A histidine stands out on the helical face studied here, the type of residue with which Hpt domains relay phosphoryl groups. The target is an Hpt domain-containing protein from Vibrio alfacsensis, and its partner is a 74-residue minibinder with two helices.

Target sequence: MSDEGVTKMIKTWIKRLWTTNNVEDRPQANSHKKESDVMESKNDYLINHDTIDQIVKDTSIEILPLLIENYLEEATLRSDNILKALDKQDFETLEFEAHTLGSTSLAMGATGLGLLARKIETACLNGTPTKALEHRMEFQQLAEQSKLAFSKILEQAKTE

Starting binder: QNRRFRYFIDQFGFWVRNFRRLMGFIFEKMEEAEEEGDEEALEEAEELKERILKFMERMIKRAFEDYMERILNQ

This is the structural model for those sequences.
């Protein structure tokens, strides 16, 4: 029942992933192709509903509101940090925050926000981080739209 | 190095928070079922617990593989 105990268990497990996979020894890429999710084929740029459906199938419908609440907290934090990093041209922070938001957004089905965060991350990784600045206005608008779309799903899940 | 390891750990904060909150929800359901003597509800909560553990393992592995592909394989 201890929240601290659960947190320590996960952090220990994550550290084992780091050690076991030789992350400190320049790991060789498995033949990872950039995955082209089929999200673009669903005509809903903000939300991949197949991802949401799979999450419910993997857990339950009663879990979904809690997951969406947690994601909205995360997306708000990372979006704010990204905007601040863009304004300060803090590209080290920008790379980290864009990676994290991109990863969590795509896992939760926030297609548009995740893909834009990926573009920002890529600019930082490619050594052209000033190109990320071109996305400042688009990112702010899309982050707001994405949060509103997920808030609507949350409201629906709570009334059903 | 230390910076790479710190970034590696910090990106999982979302999933750690998720796992903690989901397990709390499940433990509350199990306590309620035990208090009422509802054996069927307790079995359902145990099944949900196992599904959530598998879900979290998949999500953390996905995040790890994503980090490897995008940060370490440049």
């Amino acid at each position: 029942m201890s929240d601290e105990g659960v947190t320590k268990m996960i952090k220990t497990w994550i550290k084992r992933l780091w050690t076991t996979n030789n992350v400190e020894d320049r790991p060789q890429a498995n033949s990872h192709k950039k995955e082209s999710d089929v999200m673009e084929s669903k005509n809903d740029y903000l939300i991949n509903h197949d991802t949401i459906d799979q999450i419910v199938k993997d857990t339950s419908i009663e879990i979904l509101p809690l997951l969406i609440e947690n994601y909205l907290e995360e997306a708000t934090l990372r979006s704010d940090n990204i905007l601040k990093a863009l304004d300060k041209q803090d590209f080290e922070t920008l790379e980290f925050e864009a990676h994290t938001l991109g990863s969590t957004s795509l896992a939760m089905g926030a297609t548009g926000l995740g893909l834009l965060a990926r573009k920002i991350e890529t600019a930082c990784l490619n050594g052209t981080p000033t190109k990320a600045l071109e996305h400042r206005m688009e990112f702010q608008q899309l982050a707001e739209q994405s949060k509103l779309a997920f808030s609507k799903i949350l409201e629906q899940a709570k009334t059903e | 190095q230390n910076r790479r390891f710190r970034y590696f750990i910090d990106q999982f904060g979302f999933w750690v928070r998720n796992f903690r909150r989901l397990m709390g929800f499940i433990f509350e359901k199990m306590e309620e079922a035990e208090e009422e003597g509802d054996e069927e509800a307790l079995e359902e909560a145990e099944e949900l617990k196992e599904r959530i553990l598998k879900f979290m393992e998949r999500m953390i592995k996905r995040a790890f593989e994503d980090y490897m592909e995008r940060i370490l394989n440049q």

All structures and effects come from comparing computed models, and none is measured. Replacements are always in the binder, and each design is built from, and judged against, the best design so far.

We begin with p.Asp10Ala, and the variant's predicted engagement with the target remains steady. Position 10, in the binder's first helix, rests against target Phe96 as either aspartate or alanine. The carboxylate seems dispensable beside this ring, but the starting design stays in place.

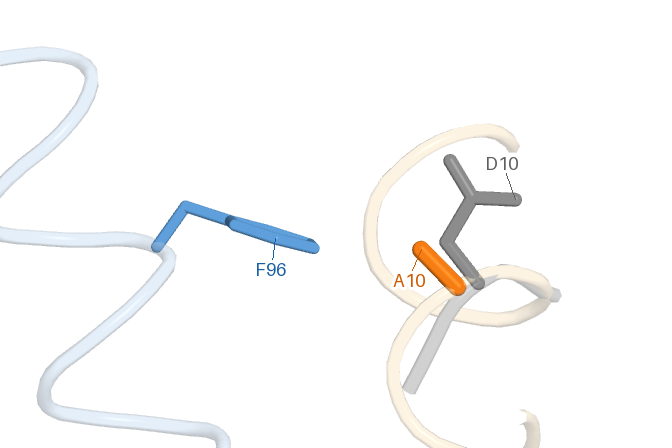
The p.Asp10Ala replacement beside target Phe96, with the old side chain gray, the new one orange and target residues blue. The close-ups each come from a single predicted structure, whose polar contacts are dashed; the text counts only contacts that most of the models share.

Two changes are made to the first helix, p.Phe19Glu and p.Lys29Leu, and the predicted outcome for binding is a decline. Binder Phe19 covers target Val6, Met9 and Ile10, whereas glutamate leaves them and hydrogen-bonds to target Trp13. Binder Leu29 cannot keep the lysine's salt bridge with target Glu62. Either the lost nonpolar cover or the lost charge pair could be responsible, and both replacements are dropped.

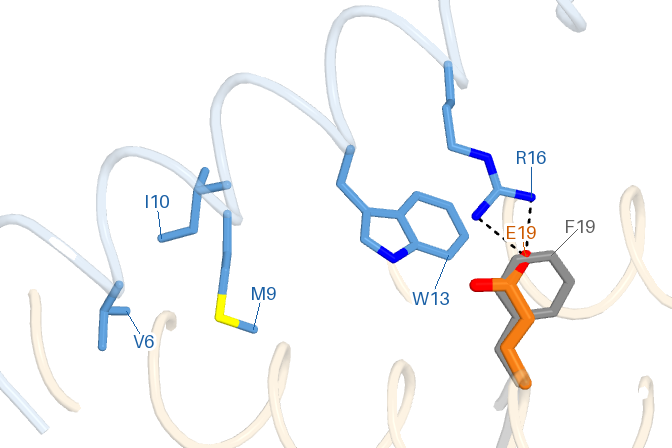
Replacement p.Phe19Glu with target Val6, Met9, Ile10, Trp13 and Arg16.

The variant with p.Arg4Glu and p.Phe64Thr is predicted to bind as well as the best design so far. Binder position 4 has no lasting target contact in either form. In the second helix, binder Phe64 lies against target Leu17 and Asn21, while threonine only grazes Leu17, so the large ring appears unnecessary. Neither replacement is kept.

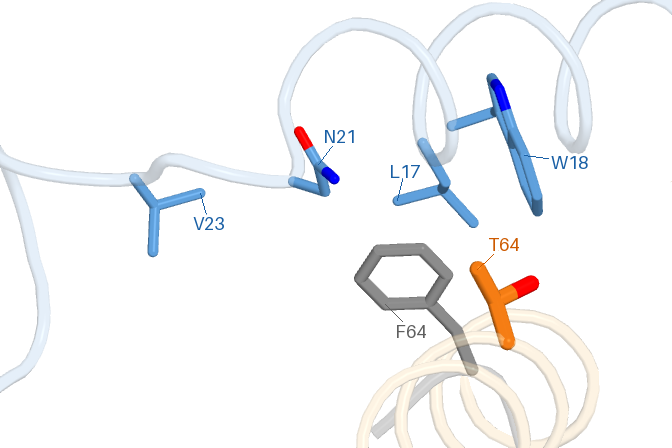
Replacement p.Phe64Thr with target Leu17, Trp18, Asn21 and Val23.

The modelled effect of p.Ile52Val on binding is neutral. Though one carbon smaller, valine in the binder's second helix still meets target Ile63 and also touches Thr59. Either branched, nonpolar side chain seems adequate, and isoleucine stays.

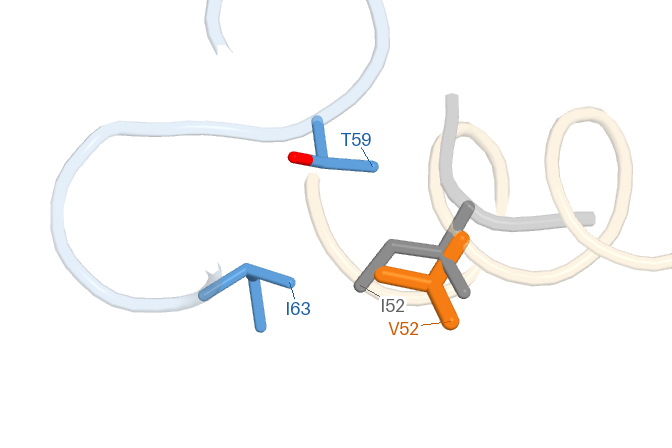
Replacement p.Ile52Val with target Thr59 and Ile63.

With p.Phe64Leu, the complex is expected to hold as before. Leucine keeps target Leu17 and trades Asn21 for Trp18. This again suggests a tolerant position, and the replacement is not adopted.

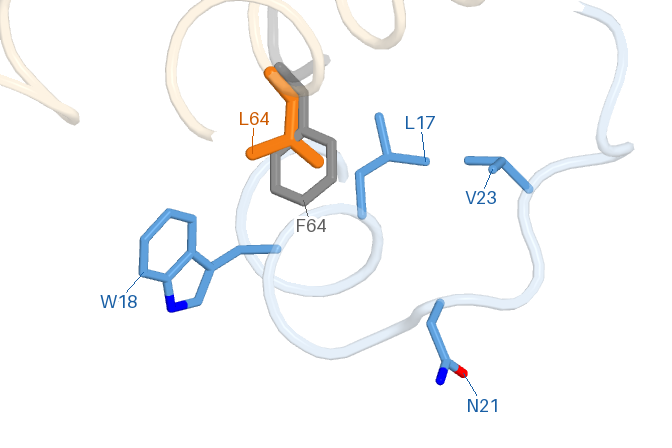
Replacement p.Phe64Leu with target Leu17, Trp18, Asn21 and Val23.

For p.Tyr7Trp with p.Glu69Asp, predicted engagement holds steady. In the binder's first helix, tryptophan keeps the tyrosine's contact with target Phe96 and extends to Glu95. Binder position 69, in the second helix, merely brushes target Lys33 before and Lys34 after. The broader ring brings no evident benefit, and the pair is set aside.

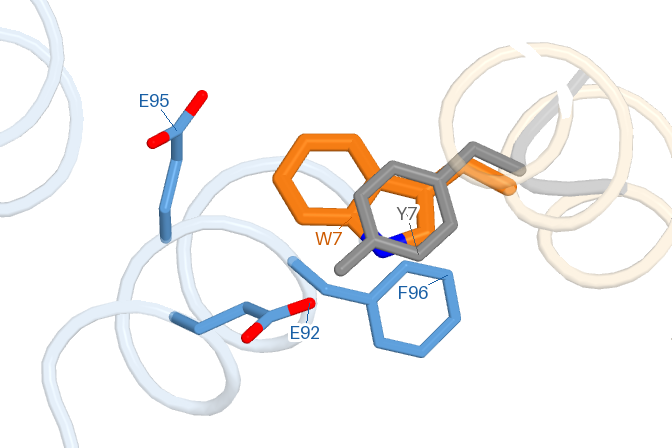
Replacement p.Tyr7Trp with target Glu92, Glu95 and Phe96.

The next change is p.Phe14Ile, and the predicted outcome is an improvement. Phenylalanine in the binder's first helix touches target Asn70, Tyr71, Glu74, Thr104 and Met108, while isoleucine retains only Glu74. Nearby, binder Arg4 gains a salt bridge with target Glu95, and binder Tyr7 hydrogen-bonds to and leans on the same glutamate. The helix may settle differently in this setting, since the local contacts alone do not explain the gain. This becomes the best design so far.

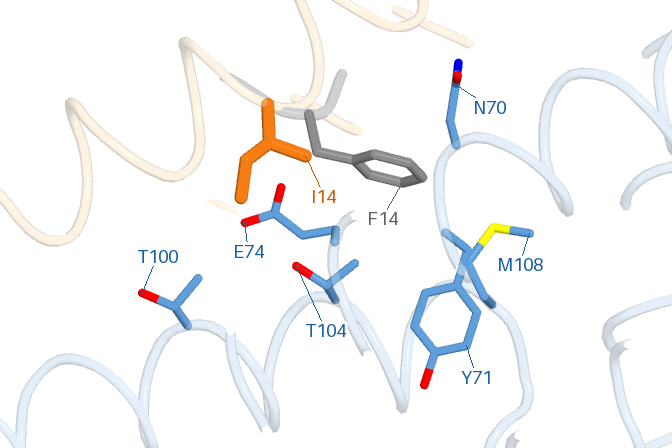
Replacement p.Phe14Ile with target Asn70, Tyr71, Glu74, Thr100, Thr104 and Met108.

The variant with p.Gln11Tyr and p.Phe55Tyr is predicted to be a far weaker binder. In the first helix, binder Gln11 hydrogen-bonds to target Thr104 and the backbone of Thr100, and tyrosine exchanges these for a bond to Ser103. In the second helix, binder Phe55 contacts target Ile55, Thr59 and Leu67, and tyrosine loses Leu67. Binder Tyr7 also loses its bond to target Glu95. A bulky ring may crowd the polar site, or a hydroxyl may suit the nonpolar one poorly. We cannot separate the causes, and both replacements are discarded.

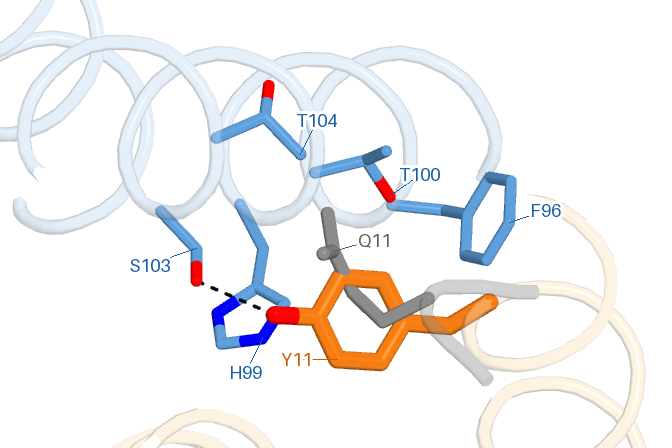
Replacement p.Gln11Tyr with target Phe96, His99, Thr100, Ser103 and Thr104.

The computed effect of p.Arg51Lys with p.Lys61Gln, both in the second helix, is neutral. Like arginine, binder Lys51 donates hydrogen bonds to the backbone of target Lys57 and Thr59, and it also lies along Asp58 and Thr59. Binder Gln61 only skims target Leu17, which the lysine rests on. These modest shifts are not carried forward.

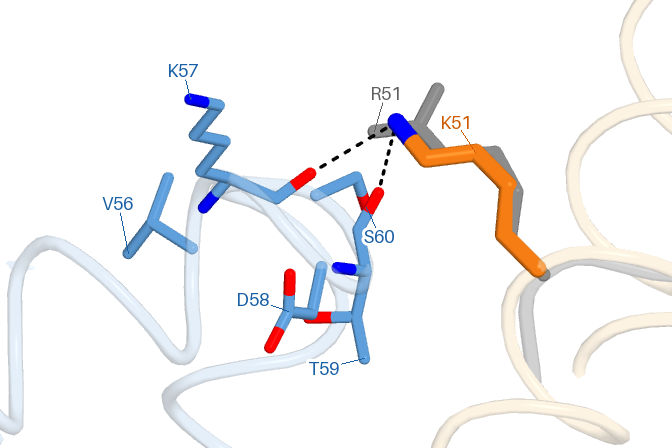
Replacement p.Arg51Lys with target Val56, Lys57, Asp58, Thr59 and Ser60.

With p.Leu22Tyr and p.Leu48Tyr, the modelled complex weakens greatly. These leucines, one from each binder helix, share target Ile63. Binder Tyr22 still contacts target Ile63, Leu66 and Leu67, but binder Tyr48 leaves target Thr59 and Ile63 for Ser60. Binder Asn18 also loses its hold on target Leu67 and Asn70. The rigid rings probably fit this nonpolar patch badly, though neither can be blamed individually, and the leucines stay.

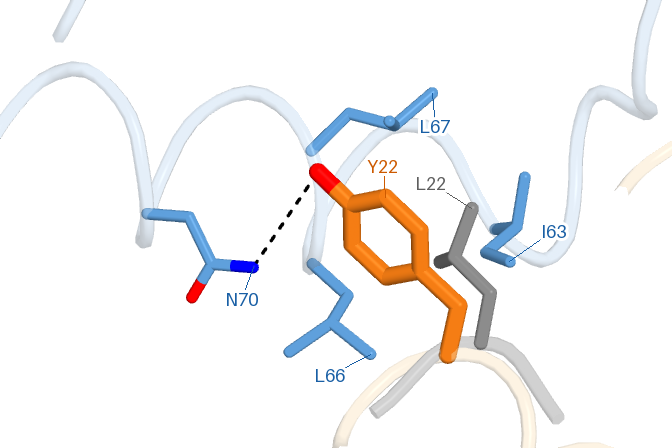
Replacement p.Leu22Tyr with target Ile63, Leu66, Leu67 and Asn70.

Taking p.Arg51Lys alone, engagement likely remains unchanged. Lysine again preserves the hydrogen bonds to the backbone of target Lys57 and Thr59, so the two basic side chains appear interchangeable. Arginine is retained.

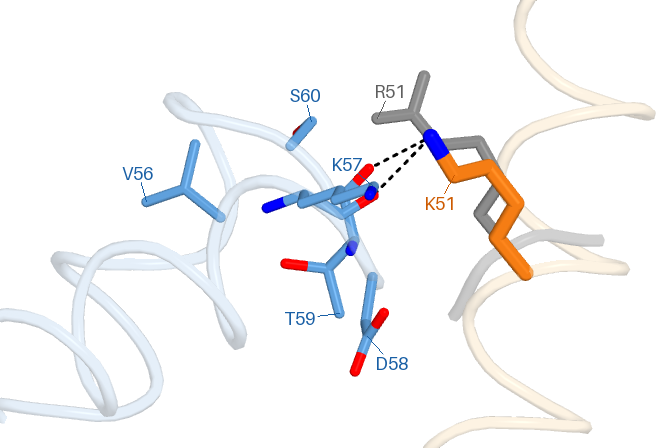
Replacement p.Arg51Lys on its own, with target Val56, Lys57, Asp58, Thr59 and Ser60.

Now p.Asp10Ala is combined with p.Leu22Met, and the predicted outcome is an improvement. Binder Ala10 stays against target Phe96. Binder Met22 keeps target Ile63 and Leu67 but releases Leu66, which binder Arg21 takes up, while binder Met59 gains target Ala107. Flexible methionine may adapt better to the patch. Alanine alone is neutral in the starting design, which hints at a role for methionine, but methionine is not tested alone. Both replacements enter the best design so far.

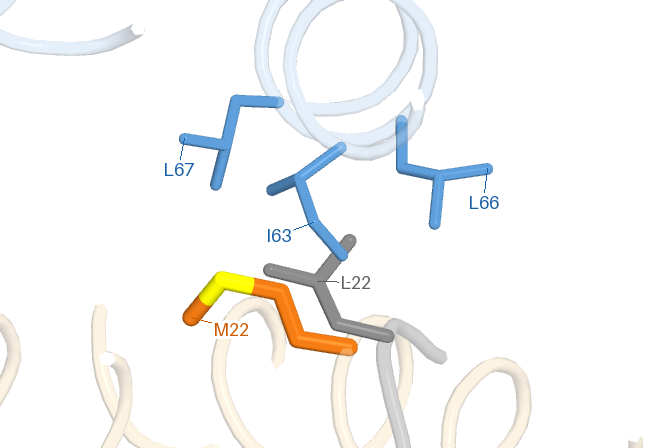
Replacement p.Leu22Met with target Ile63, Leu66 and Leu67.

The variant with p.Arg17Lys and p.Arg51Glu is predicted to be an equivalent binder. In the first helix, binder Lys17 preserves the contact with target Asn70 and the salt bridge with Glu73. Binder Glu51 loses the bond to the backbone of target Thr59 and scarcely reaches Asp58. Since even charge reversal is tolerated in this pair, that bond seems inessential. Neither replacement is kept.

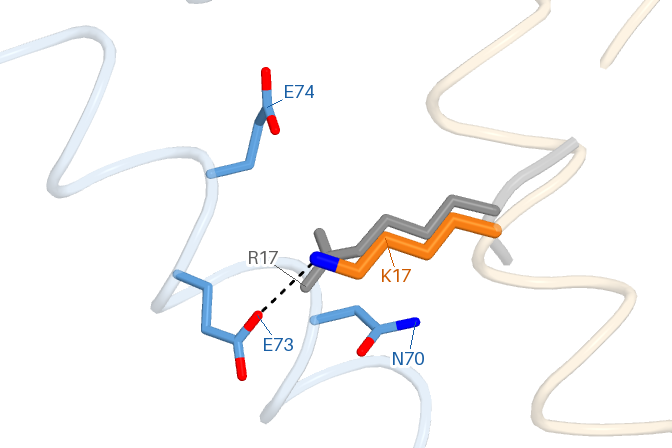
Replacement p.Arg17Lys with target Asn70, Glu73 and Glu74.

The predicted effect of p.Asn18Ala is neutral. Asparagine in the binder's first helix touches target Leu67 and hydrogen-bonds to Asn70, whereas alanine simply rests against Asn70. Binder Arg21 loses its polar links to target Glu69 and Asn70, but the backbone of binder Ile14 now bonds to Asn70, and binder Arg17 pairs with target Glu74. These exchanges may cancel out, and asparagine stays.

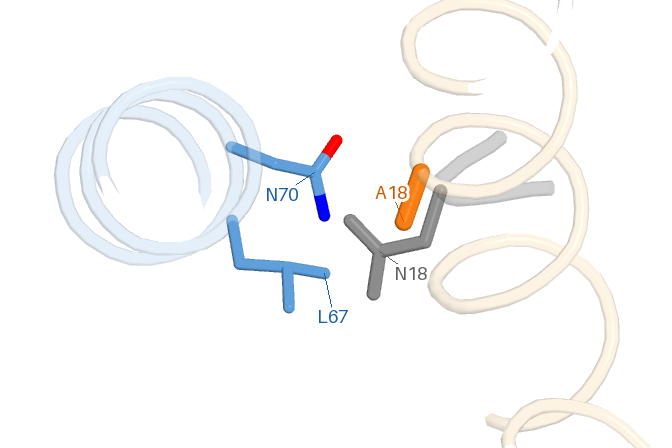
Replacement p.Asn18Ala with target Leu67 and Asn70.

With p.Phe25Tyr and p.Met68Leu, the complex is expected to stay as it is. Either ring at position 25, in the binder's first helix, lies against target Glu62, Ile63 and Leu66. Position 68, in the second helix, makes no persistent target contact either way. The unchanged contacts fit the result, and the pair is not adopted.

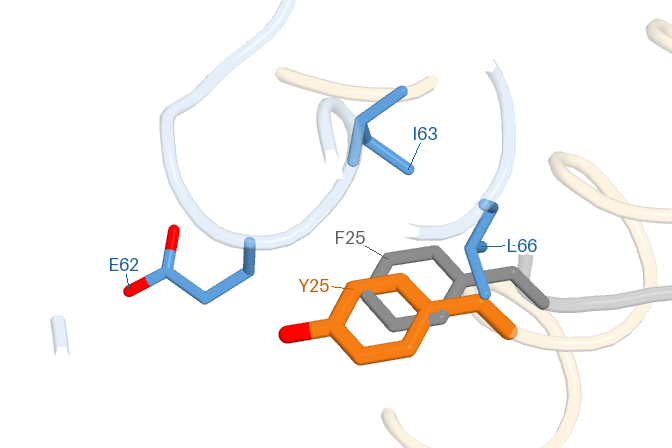
Replacement p.Phe25Tyr with target Glu62, Ile63 and Leu66.

For p.Gln11Glu with p.Ile14Phe, predicted engagement stays level. Binder Glu11 keeps a hydrogen bond to target Ser103 but loses those to Thr100 and Thr104. Restored binder Phe14 spreads over target Asn70, Tyr71, Glu74 and Thr104. Its return carries no evident net cost here, so the earlier advantage of isoleucine may depend on its surroundings. The best design so far is unchanged.

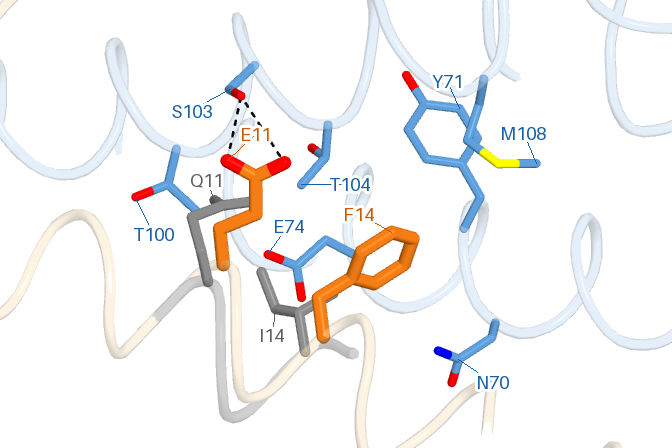
Replacements p.Ile14Phe and p.Gln11Glu with target Asn70, Tyr71, Glu74, Thr100, Ser103, Thr104 and Met108.

A single change is made, p.Phe25Tyr, and the predicted outcome is no difference in binding. The ring again meets target Glu62, Ile63 and Leu66. The hydroxyl is apparently accommodated where the nonpolar patch borders a charged residue, but phenylalanine stays.

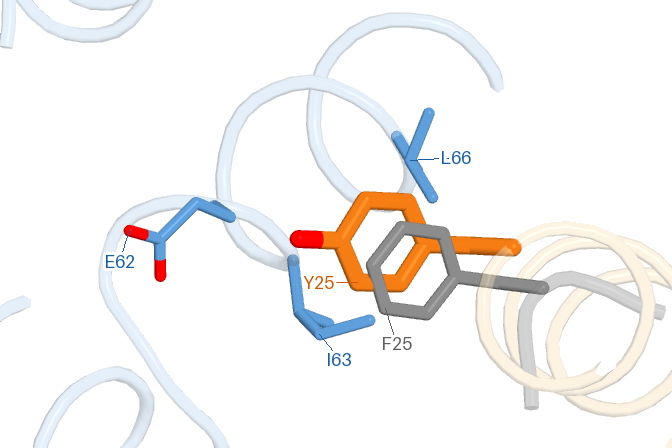
Replacement p.Phe25Tyr on its own, with target Glu62, Ile63 and Leu66.

The variant with p.Ile14Phe and p.Arg51Lys is predicted to match the best design so far. Binder Phe14 regains target Asn70, Tyr71 and Thr104, and binder Lys51 bonds to the backbone of target Lys57 as well as Thr59. Meanwhile, binder Gln11 loses its bond to target Thr104, and binder Arg17 its salt bridge with target Glu73. Gains and losses may balance, and neither replacement is kept.

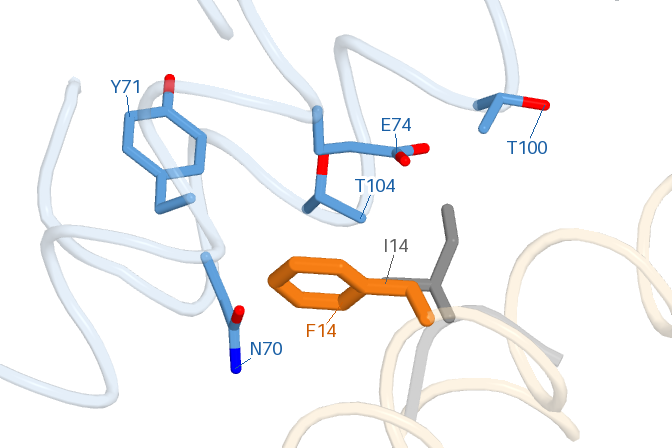
Replacement p.Ile14Phe with target Asn70, Tyr71, Glu74, Thr100 and Thr104.

The best design overall carries p.Asp10Ala, p.Phe14Ile and p.Leu22Met. It has a confidently modelled interface and is predicted to bind better than the starting design.

Final binder: QNRRFRYFIAQFGIWVRNFRRMMGFIFEKMEEAEEEGDEEALEEAEELKERILKFMERMIKRAFEDYMERILNQ

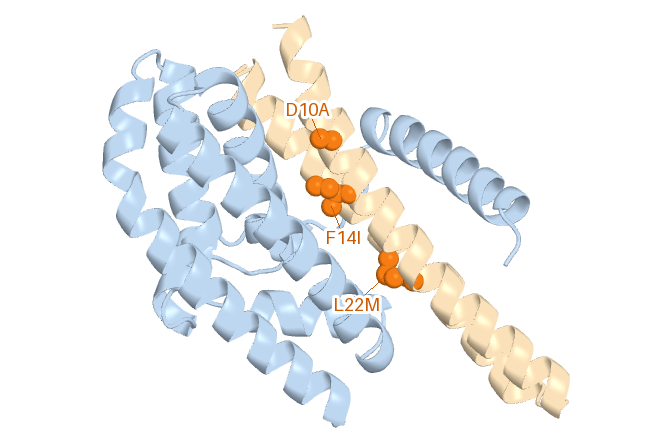
The whole final complex, with the target pale blue, the binder pale orange and side chains that differ from the start as orange spheres.

What does this target want? The predictions favor nonpolar cover for its Ile55, Thr59, Ile63, Leu66 and Leu67, supplied by binder Met22, Phe25, Leu48, Ile52 and Phe55. Tyrosine is tolerated at binder position 25 and valine at 52. Near target His99, the favored design places binder Tyr7 and Ala10 against target Phe96, with binder Gln11 hydrogen-bonding to target Thr100, Ser103 and Thr104. Isoleucine is favored at binder position 14, although phenylalanine does as well in later combinations.

Around these patches, the model pairs basic binder residues with target Glu62, Glu69, Glu73, Glu92, Glu95 and Glu121, though the individual value of these salt bridges is not established. Binder positions 18, 51 and 64 appear permissive. The predictions argue against tyrosines together at binder positions 11 and 55 or at 22 and 48, and against giving up both the nonpolar ring of binder Phe19 and the positive charge of binder Lys29.